# Reading a minibinder's interface with a cupin domain

The starting design is an 87-residue helical minibinder resting against strands and loops of its target, a cupin domain-containing protein from Weeksellaceae. All structures and binding effects described here are computed, not measured.

Target sequence: MNILKYTDFFKDRPSVFQIKKTATQQQLAVALGQGAVLEKQNFSESTTLIMLKGEIKFSLPDVDLTFTELDFYEIPIDVEHEITGVEKENLFLIIKEMNNEPDNDLL

Starting binder sequence: MKPLTQMTDDELRAEFAQYDPDYGRMTPAQLRAYFERQAAKHGFDATFDEILAALDNMSPDEYRYFMNNIEIAPSYAIAFLREAAAR

Computed backbone of the complex, before any changes:
């Protein structure tokens, strides 16, 4: 299996692929073309970002961070963030620790 | 694929569960509320039945994009939905 077969590097929108979701963990691959934005949001779950390719700008309320290949980052819980692709092809993983009761997560 | 507007509640939950198992665990009321809330939050005031009709207007690639992106890129997913509803 290869993540690149399931994602595209659009300039005007993200491309998300769910690798796996269980009661305890969600694994997402996110591809961003140059200038594409994963919209401002926050996560209530403990979340790790892992860079695989390219470069992203990770925007927090008071600071912008830059992540490149093989960087990893623990996204602060409940903190708004926005992610912008910097290179032509930018790929990262989002790994979330989920609650044991997933039927409560989407309401 | 059978049009989403012609599916029973059980068929619809099974179809959506291919993208996220949580959709298969929701009640019909919870599923309707989730998609209606996402659409309204992102500028598309529509009933669940109108949302399903819009999804049925999508190409297969557009439908997969919507279903894969509605959770963490809802503004873009709903933009596709709104455009499909206008066809």

On binder helix 5, Y65 and N69 hydrogen-bond to the backbone of target P14 and V16, while I72 lies against target V16, L28 and L38. On helix 6, S75 bonds to target E39, and Y76 and F80 rest on target R13. Binder D20 and D22 form salt bridges with target K21, and helix 3 meets the target's C-terminal tail.

## Helices 5 and 6 and their neighbors

Q: In which direction does N69F + S75Y push predicted binding?

A: Sharply downward. Binder N69 bonds to the backbone of target V16, and S75 to target E39. With aromatic rings at both positions, the binder has no reliable placement. Phenylalanine cannot make asparagine's side-chain hydrogen bond, and tyrosine may be too long to stand in for serine.

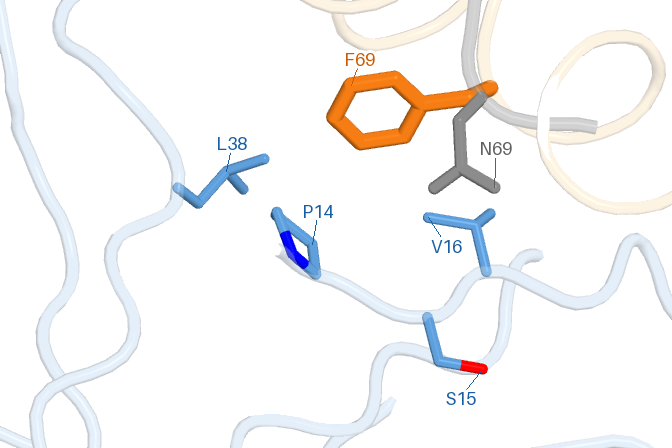
N69F near target P14, S15, V16 and L38, with the old side chain gray, the new one orange and target residues blue. Each close-up shows one of several predicted models, with close polar atoms joined by dashes; the text counts only contacts that most of the models share.

Q: If R37Q + Y65M were adopted, would it be worth keeping?

A: No, predicted binding declines steeply. Binder R37 bonds to the backbone of target L107, while Y65 lies on target R13 and bonds to the P14 backbone. The variant's position is uncertain. Methionine offers neither a ring nor a side-chain hydrogen-bond donor, though the shorter residue at 37 may also contribute.

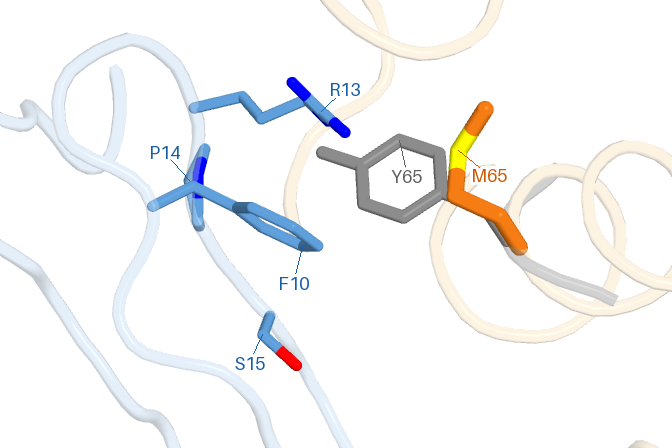
Y65M, laid onto the earlier design's pose, with target F10, R13, P14 and S15.

Q: True or false: D22E + Y76A would favor binding.

A: False; it is predicted to disfavor binding strongly. Binder Y76 covers target R13 and P14 and bonds to the V37 backbone, a span alanine cannot fill. D22E keeps the charge facing target K21 but lengthens its reach. No dependable pose emerges, and the missing ring is the likelier cause.

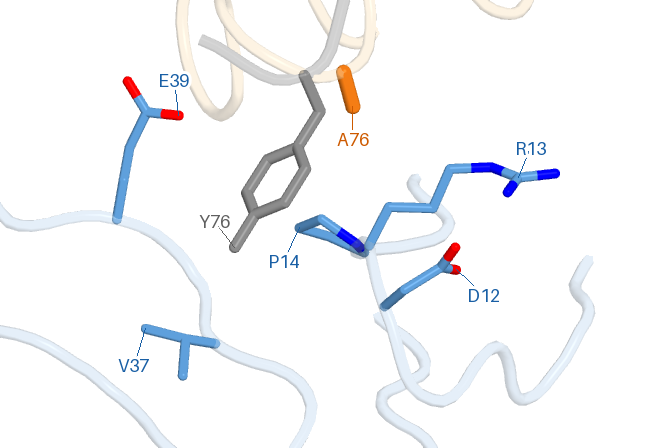
Y76A with target D12, R13, P14, V37 and E39.

Q: Does I72H + F80D confer improved recognition of the target?

A: Yes, predicted recognition improves. Binder H72 keeps isoleucine's packing on target V16 and L28, gives up target L38 and Q41, and bonds to target Q26. D80 replaces a ring resting on target R13 with a salt bridge to it.

Elsewhere, binder Y76 gains contact with target E39, while E71 loses target Q26 and K96, and Q30 loses target L107. Better polar pairing plausibly outweighs those losses, although neither change can take sole credit. Both carry forward in the best design so far.

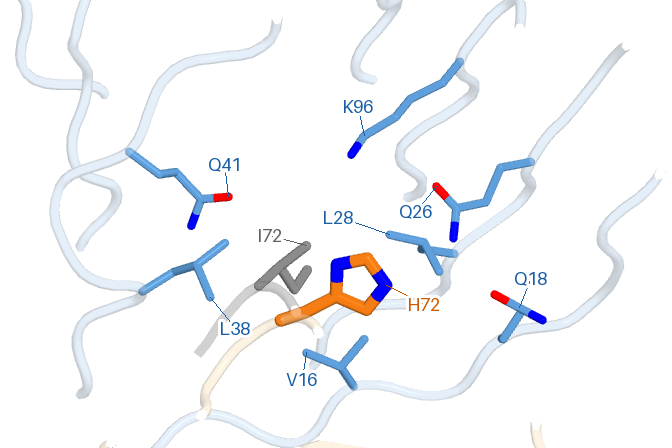
I72H among target V16, Q26, L28, L38 and Q41.

Q: Does the Y76R + D80F variant gain or lose affinity?

A: It loses much of its predicted affinity. The binder leaves its contacts with target R13 and docks differently. R76 now bonds to the backbone of target K5 and Y6 and pairs with target D8, while F80 rests on target Y6. Removing an acid and adding a positive charge probably makes the R13 patch unwelcoming.

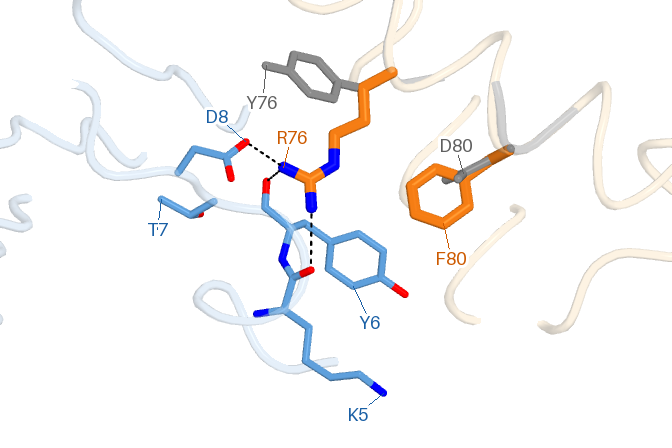
Y76R + D80F near target K5, Y6, T7 and D8, with the old binder laid onto the new pose.

Q: Does K41S + Y65W improve binding?

A: Yes, in the prediction. Binder position 41 makes no lasting target contact with either side chain. W65 loses tyrosine's contact with target F10 but still lies on target R13 and bonds to the P14 backbone. Two hydrogen bonds return, from binder S75's backbone to target E39 and from Y76 to the target V37 backbone. Tryptophan's broad ring and NH may seat this region better, though it is not tested alone. Both changes join the best design so far.

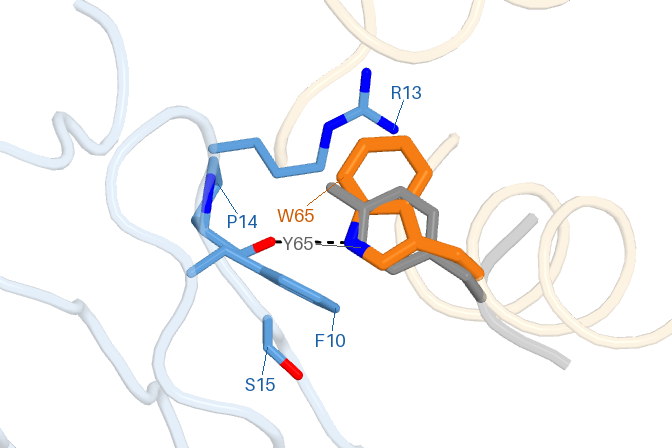
Y65W beside target F10, R13, P14 and S15.

## The loop at 20 and the junction of helices 5 and 6

Q: In which direction does D20N + P74A push predicted binding?

A: Far downward. Binder D20 forms a salt bridge with target K21, whereas neutral N20 only grazes target Q18 and K21. A74 loses proline's light touch on target E39, and the S75 backbone bond to E39 disappears. Lost charge and a looser start to helix 6 could both matter.

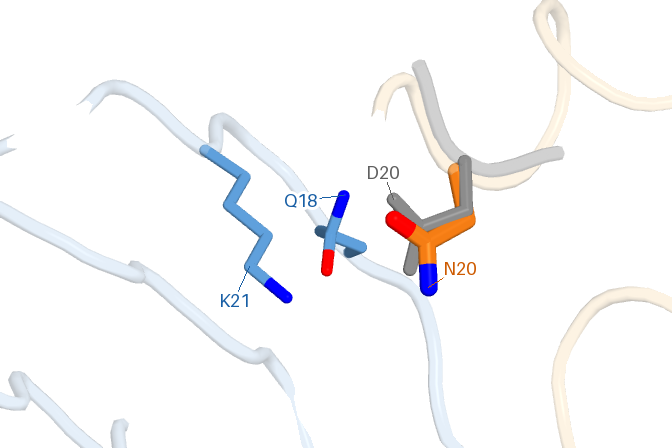
D20N with target Q18 and K21.

Q: Would N68D + A73M be worth keeping?

A: No, expected binding drops heavily. Binder N68 only brushes target V16, while A73 sits against target P14. The variant cannot be placed with confidence. Methionine may crowd a space suited to a methyl group, and the new charge at 68 may add a penalty.

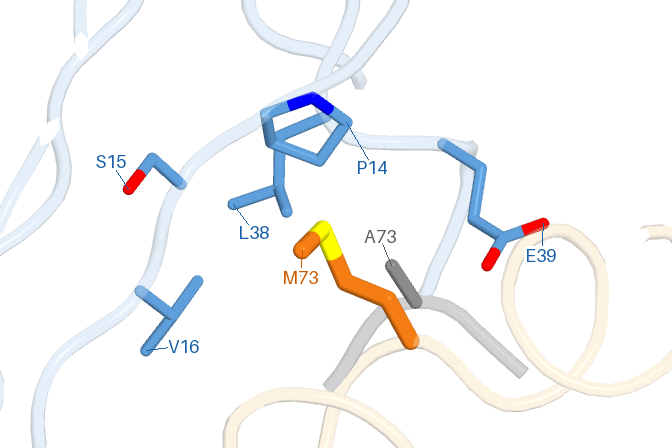
A73M, laid onto the earlier design's pose, with target P14, V16, L38 and E39.

Q: True or false: Y34K + I70F would favor binding.

A: True, as modelled. In the best design so far, neither binder position holds a target contact, and neither replacement makes one. Binder P74 does settle against target E39, but the contacts otherwise leave the gain unexplained. An effect on the binder's own packing is possible. Both changes carry forward.

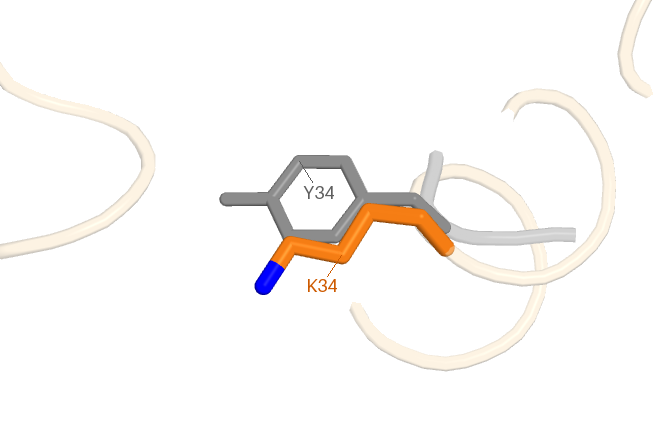
Y34K, with no target residue close enough to be drawn.

Q: Does D20V + Y76T confer improved recognition?

A: No, predicted recognition worsens greatly. Binder V20 cannot pair with target K21, and P21 loses that lysine too as the pose shifts. T76 still touches target R13 and now bonds to target E39, but it gives up target P14 and V37. The new bonds apparently cannot make up for losing both a ring and a salt bridge.

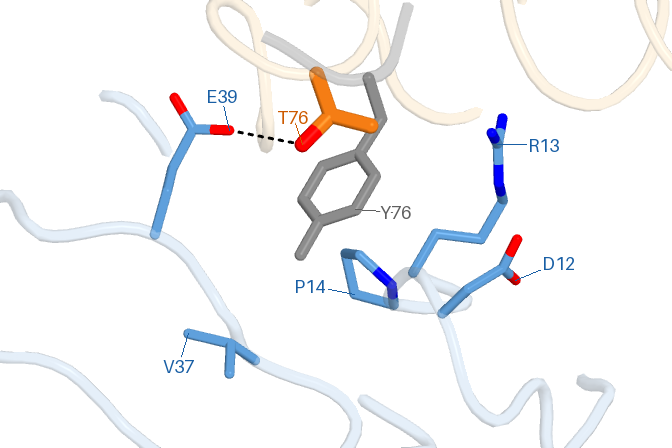
Y76T with target R13, P14, V37 and E39.

Q: Does the H72Q + S75N variant gain or lose affinity?

A: Its computed affinity falls a long way. Binder Q72 still packs on target V16 and L28, but loses the backbone bond to target Q41 that H72 has in the best design so far. N75 keeps a side-chain bond to target E39 but loses the backbone one. Similar polarity, it seems, does not guarantee the same backbone fit.

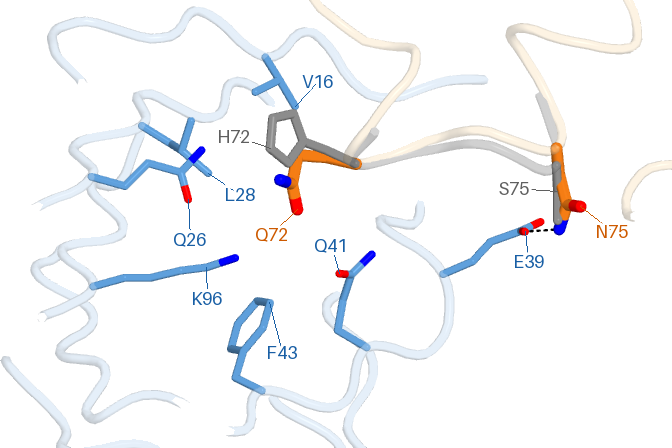
H72Q + S75N near target V16, L28, E39 and Q41.

Q: Does N68L + P74A improve binding?

A: No, it makes predicted binding much worse. Like asparagine, binder L68 only skims target V16 and F17, adding a faint touch on target Y6. A74 leaves target E39, which Y76 now contacts. Binder D20 and P21 lose their packing on target K21, and H72 its bond to target Q41. This second setback involving P74A suggests that proline's rigidity helps, though the change never appears alone.

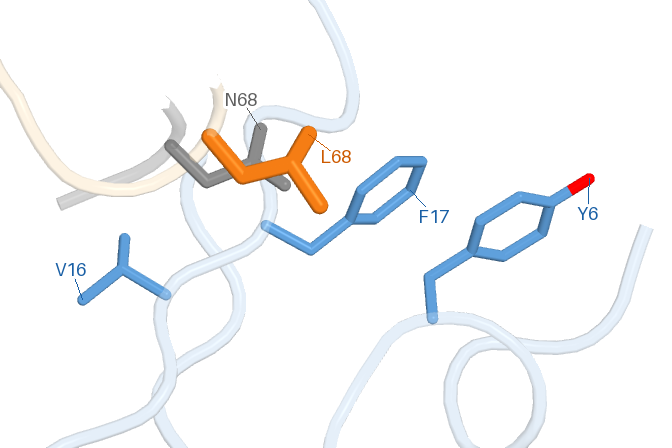
N68L with target Y6, V16 and F17.

## Around target R13, K21 and E39

Q: In which direction does S75N + Y76W push predicted binding?

A: Steeply downward. Binder N75 again lacks the backbone bond to target E39. W76 lies on target D12 and R13, abandoning tyrosine's contacts with target P14 and V37. Binder H72 also loses target Q41, and P74 loses E39. The larger side chains may lift this stretch out of its close fit.

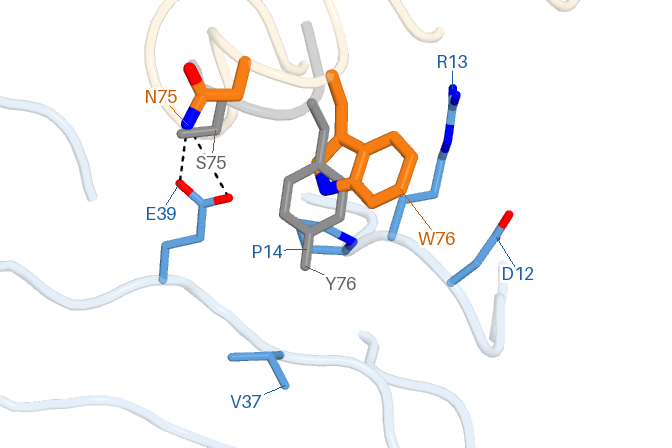
S75N + Y76W with target D12, R13, P14, V37 and E39.

Q: If D20E + W65D were adopted, would it be worth keeping?

A: No, modelled binding declines severely. Binder E20 retains the charge that pairs with target K21, but D65 removes the ring lying on target R13 and the donor to the P14 backbone. No trustworthy pose results. An acid near R13 seems not to be enough in itself, though the longer side chain at 20 may share the blame.

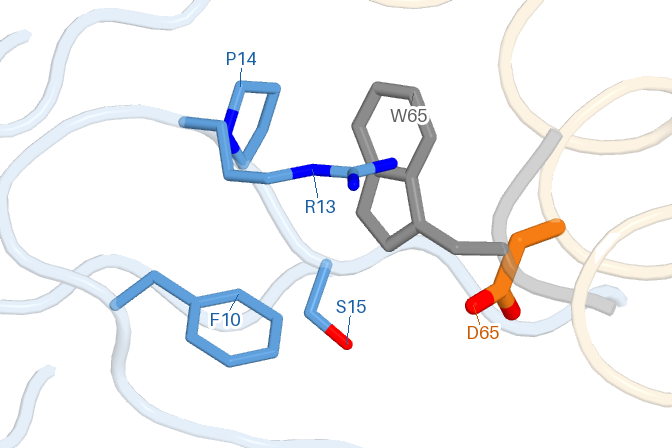
W65D with target F10, R13, P14 and S15.

Q: True or false: Y19P + N69Y would favor binding.

A: False; binding is expected to suffer badly. Binder P19 loses Y19's backbone bond to target Q18, and proline has no backbone NH to offer. Y69 trades target V16 for target R13 and P14, leaving N68 to bond to the V16 backbone. The pose shifts, and binder D20 and P21 release target K21. As with N69F, a ring may be too bulky for asparagine's place.

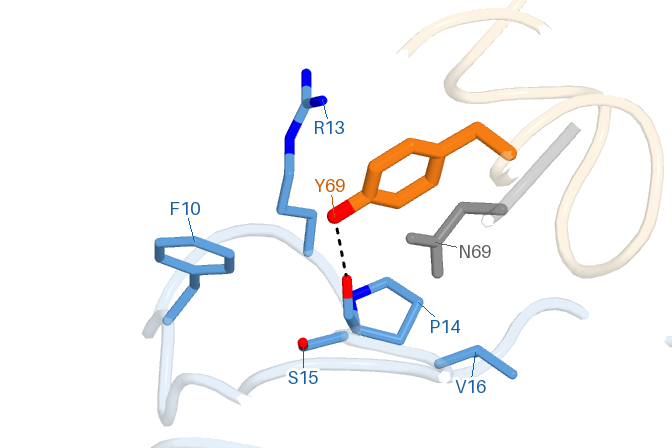
N69Y with target R13, P14, S15 and V16.

Q: Does A73V + Y76F confer improved recognition?

A: No, predicted recognition is far poorer. Binder V73 still touches target P14, and F76 still covers target R13 and P14. Without the hydroxyl, however, the bond to the target V37 backbone is gone. Binder P74's packing and S75's backbone bond to target E39 also vanish. The hydroxyl may anchor helix 6, or valine's extra bulk may displace it.

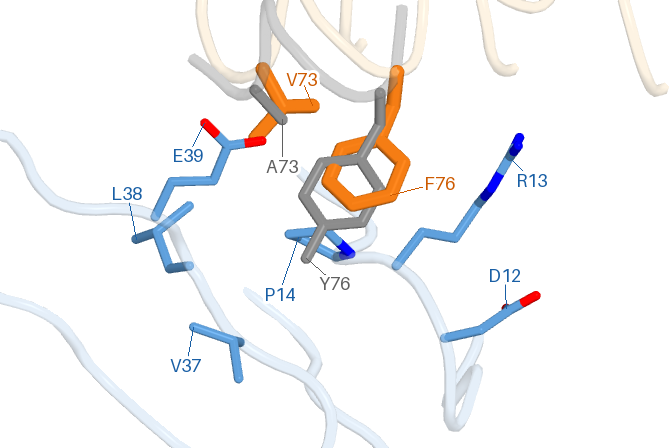
A73V + Y76F with target R13, P14, V37 and E39.

Q: Does the D20P + S75G variant gain or lose affinity?

A: It is predicted to lose a great deal. Binder P20 has no charge for target K21, and G75 has no hydroxyl for target E39. The binder's placement becomes unreliable, plausibly because two separate polar anchors go at once.

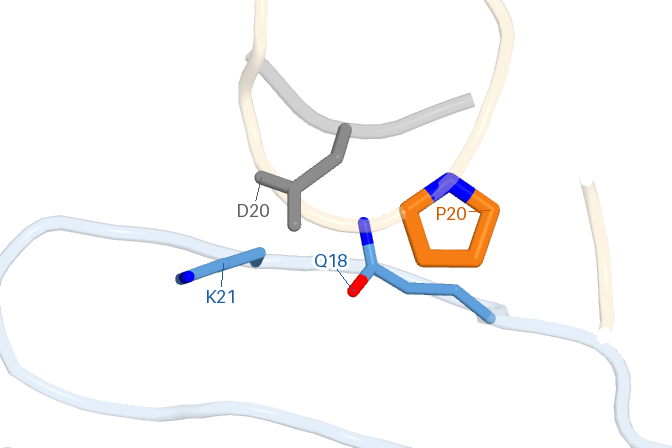
D20P with target Q18 and K21.

## The whole interface

The best design overall carries Y34K + K41S + Y65W + I70F + I72H + F80D. Its predicted binding is far better than the starting design's, and its interface is modelled with confidence.

Final binder sequence: MKPLTQMTDDELRAEFAQYDPDYGRMTPAQLRAKFERQAASHGFDATFDEILAALDNMSPDEYRWFMNNFEHAPSYAIADLREAAAR

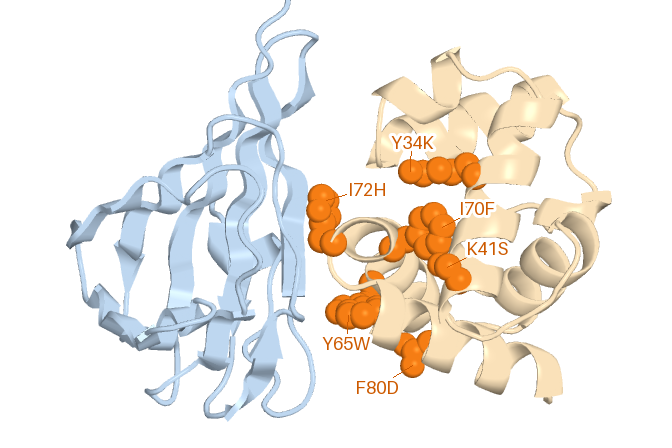
The final complex, with the target pale blue, the binder pale orange and side chains that differ from the start as orange spheres.

Because the changes come in pairs, each preference is an inference. Around target R13 and P14, the predictions favor aromatic side chains that also donate hydrogen bonds, binder W65 and Y76, with an acid at 80 and a small alanine at 73. They favor asparagine at binder 69 for the target V16 backbone, and histidine at 72 against target V16 and L28. Target E39 is best met by binder P74 and S75, and target K21 by aspartate at binder 20, supported by P21 and D22, with Y19's backbone holding target Q18.

The predictions disfavor added bulk at binder 69, 73 and 75, loss of the ring at 65, and every tested replacement of D20, P74, S75 or Y76. Above all, they favor a close fit that preserves the backbone hydrogen bonds.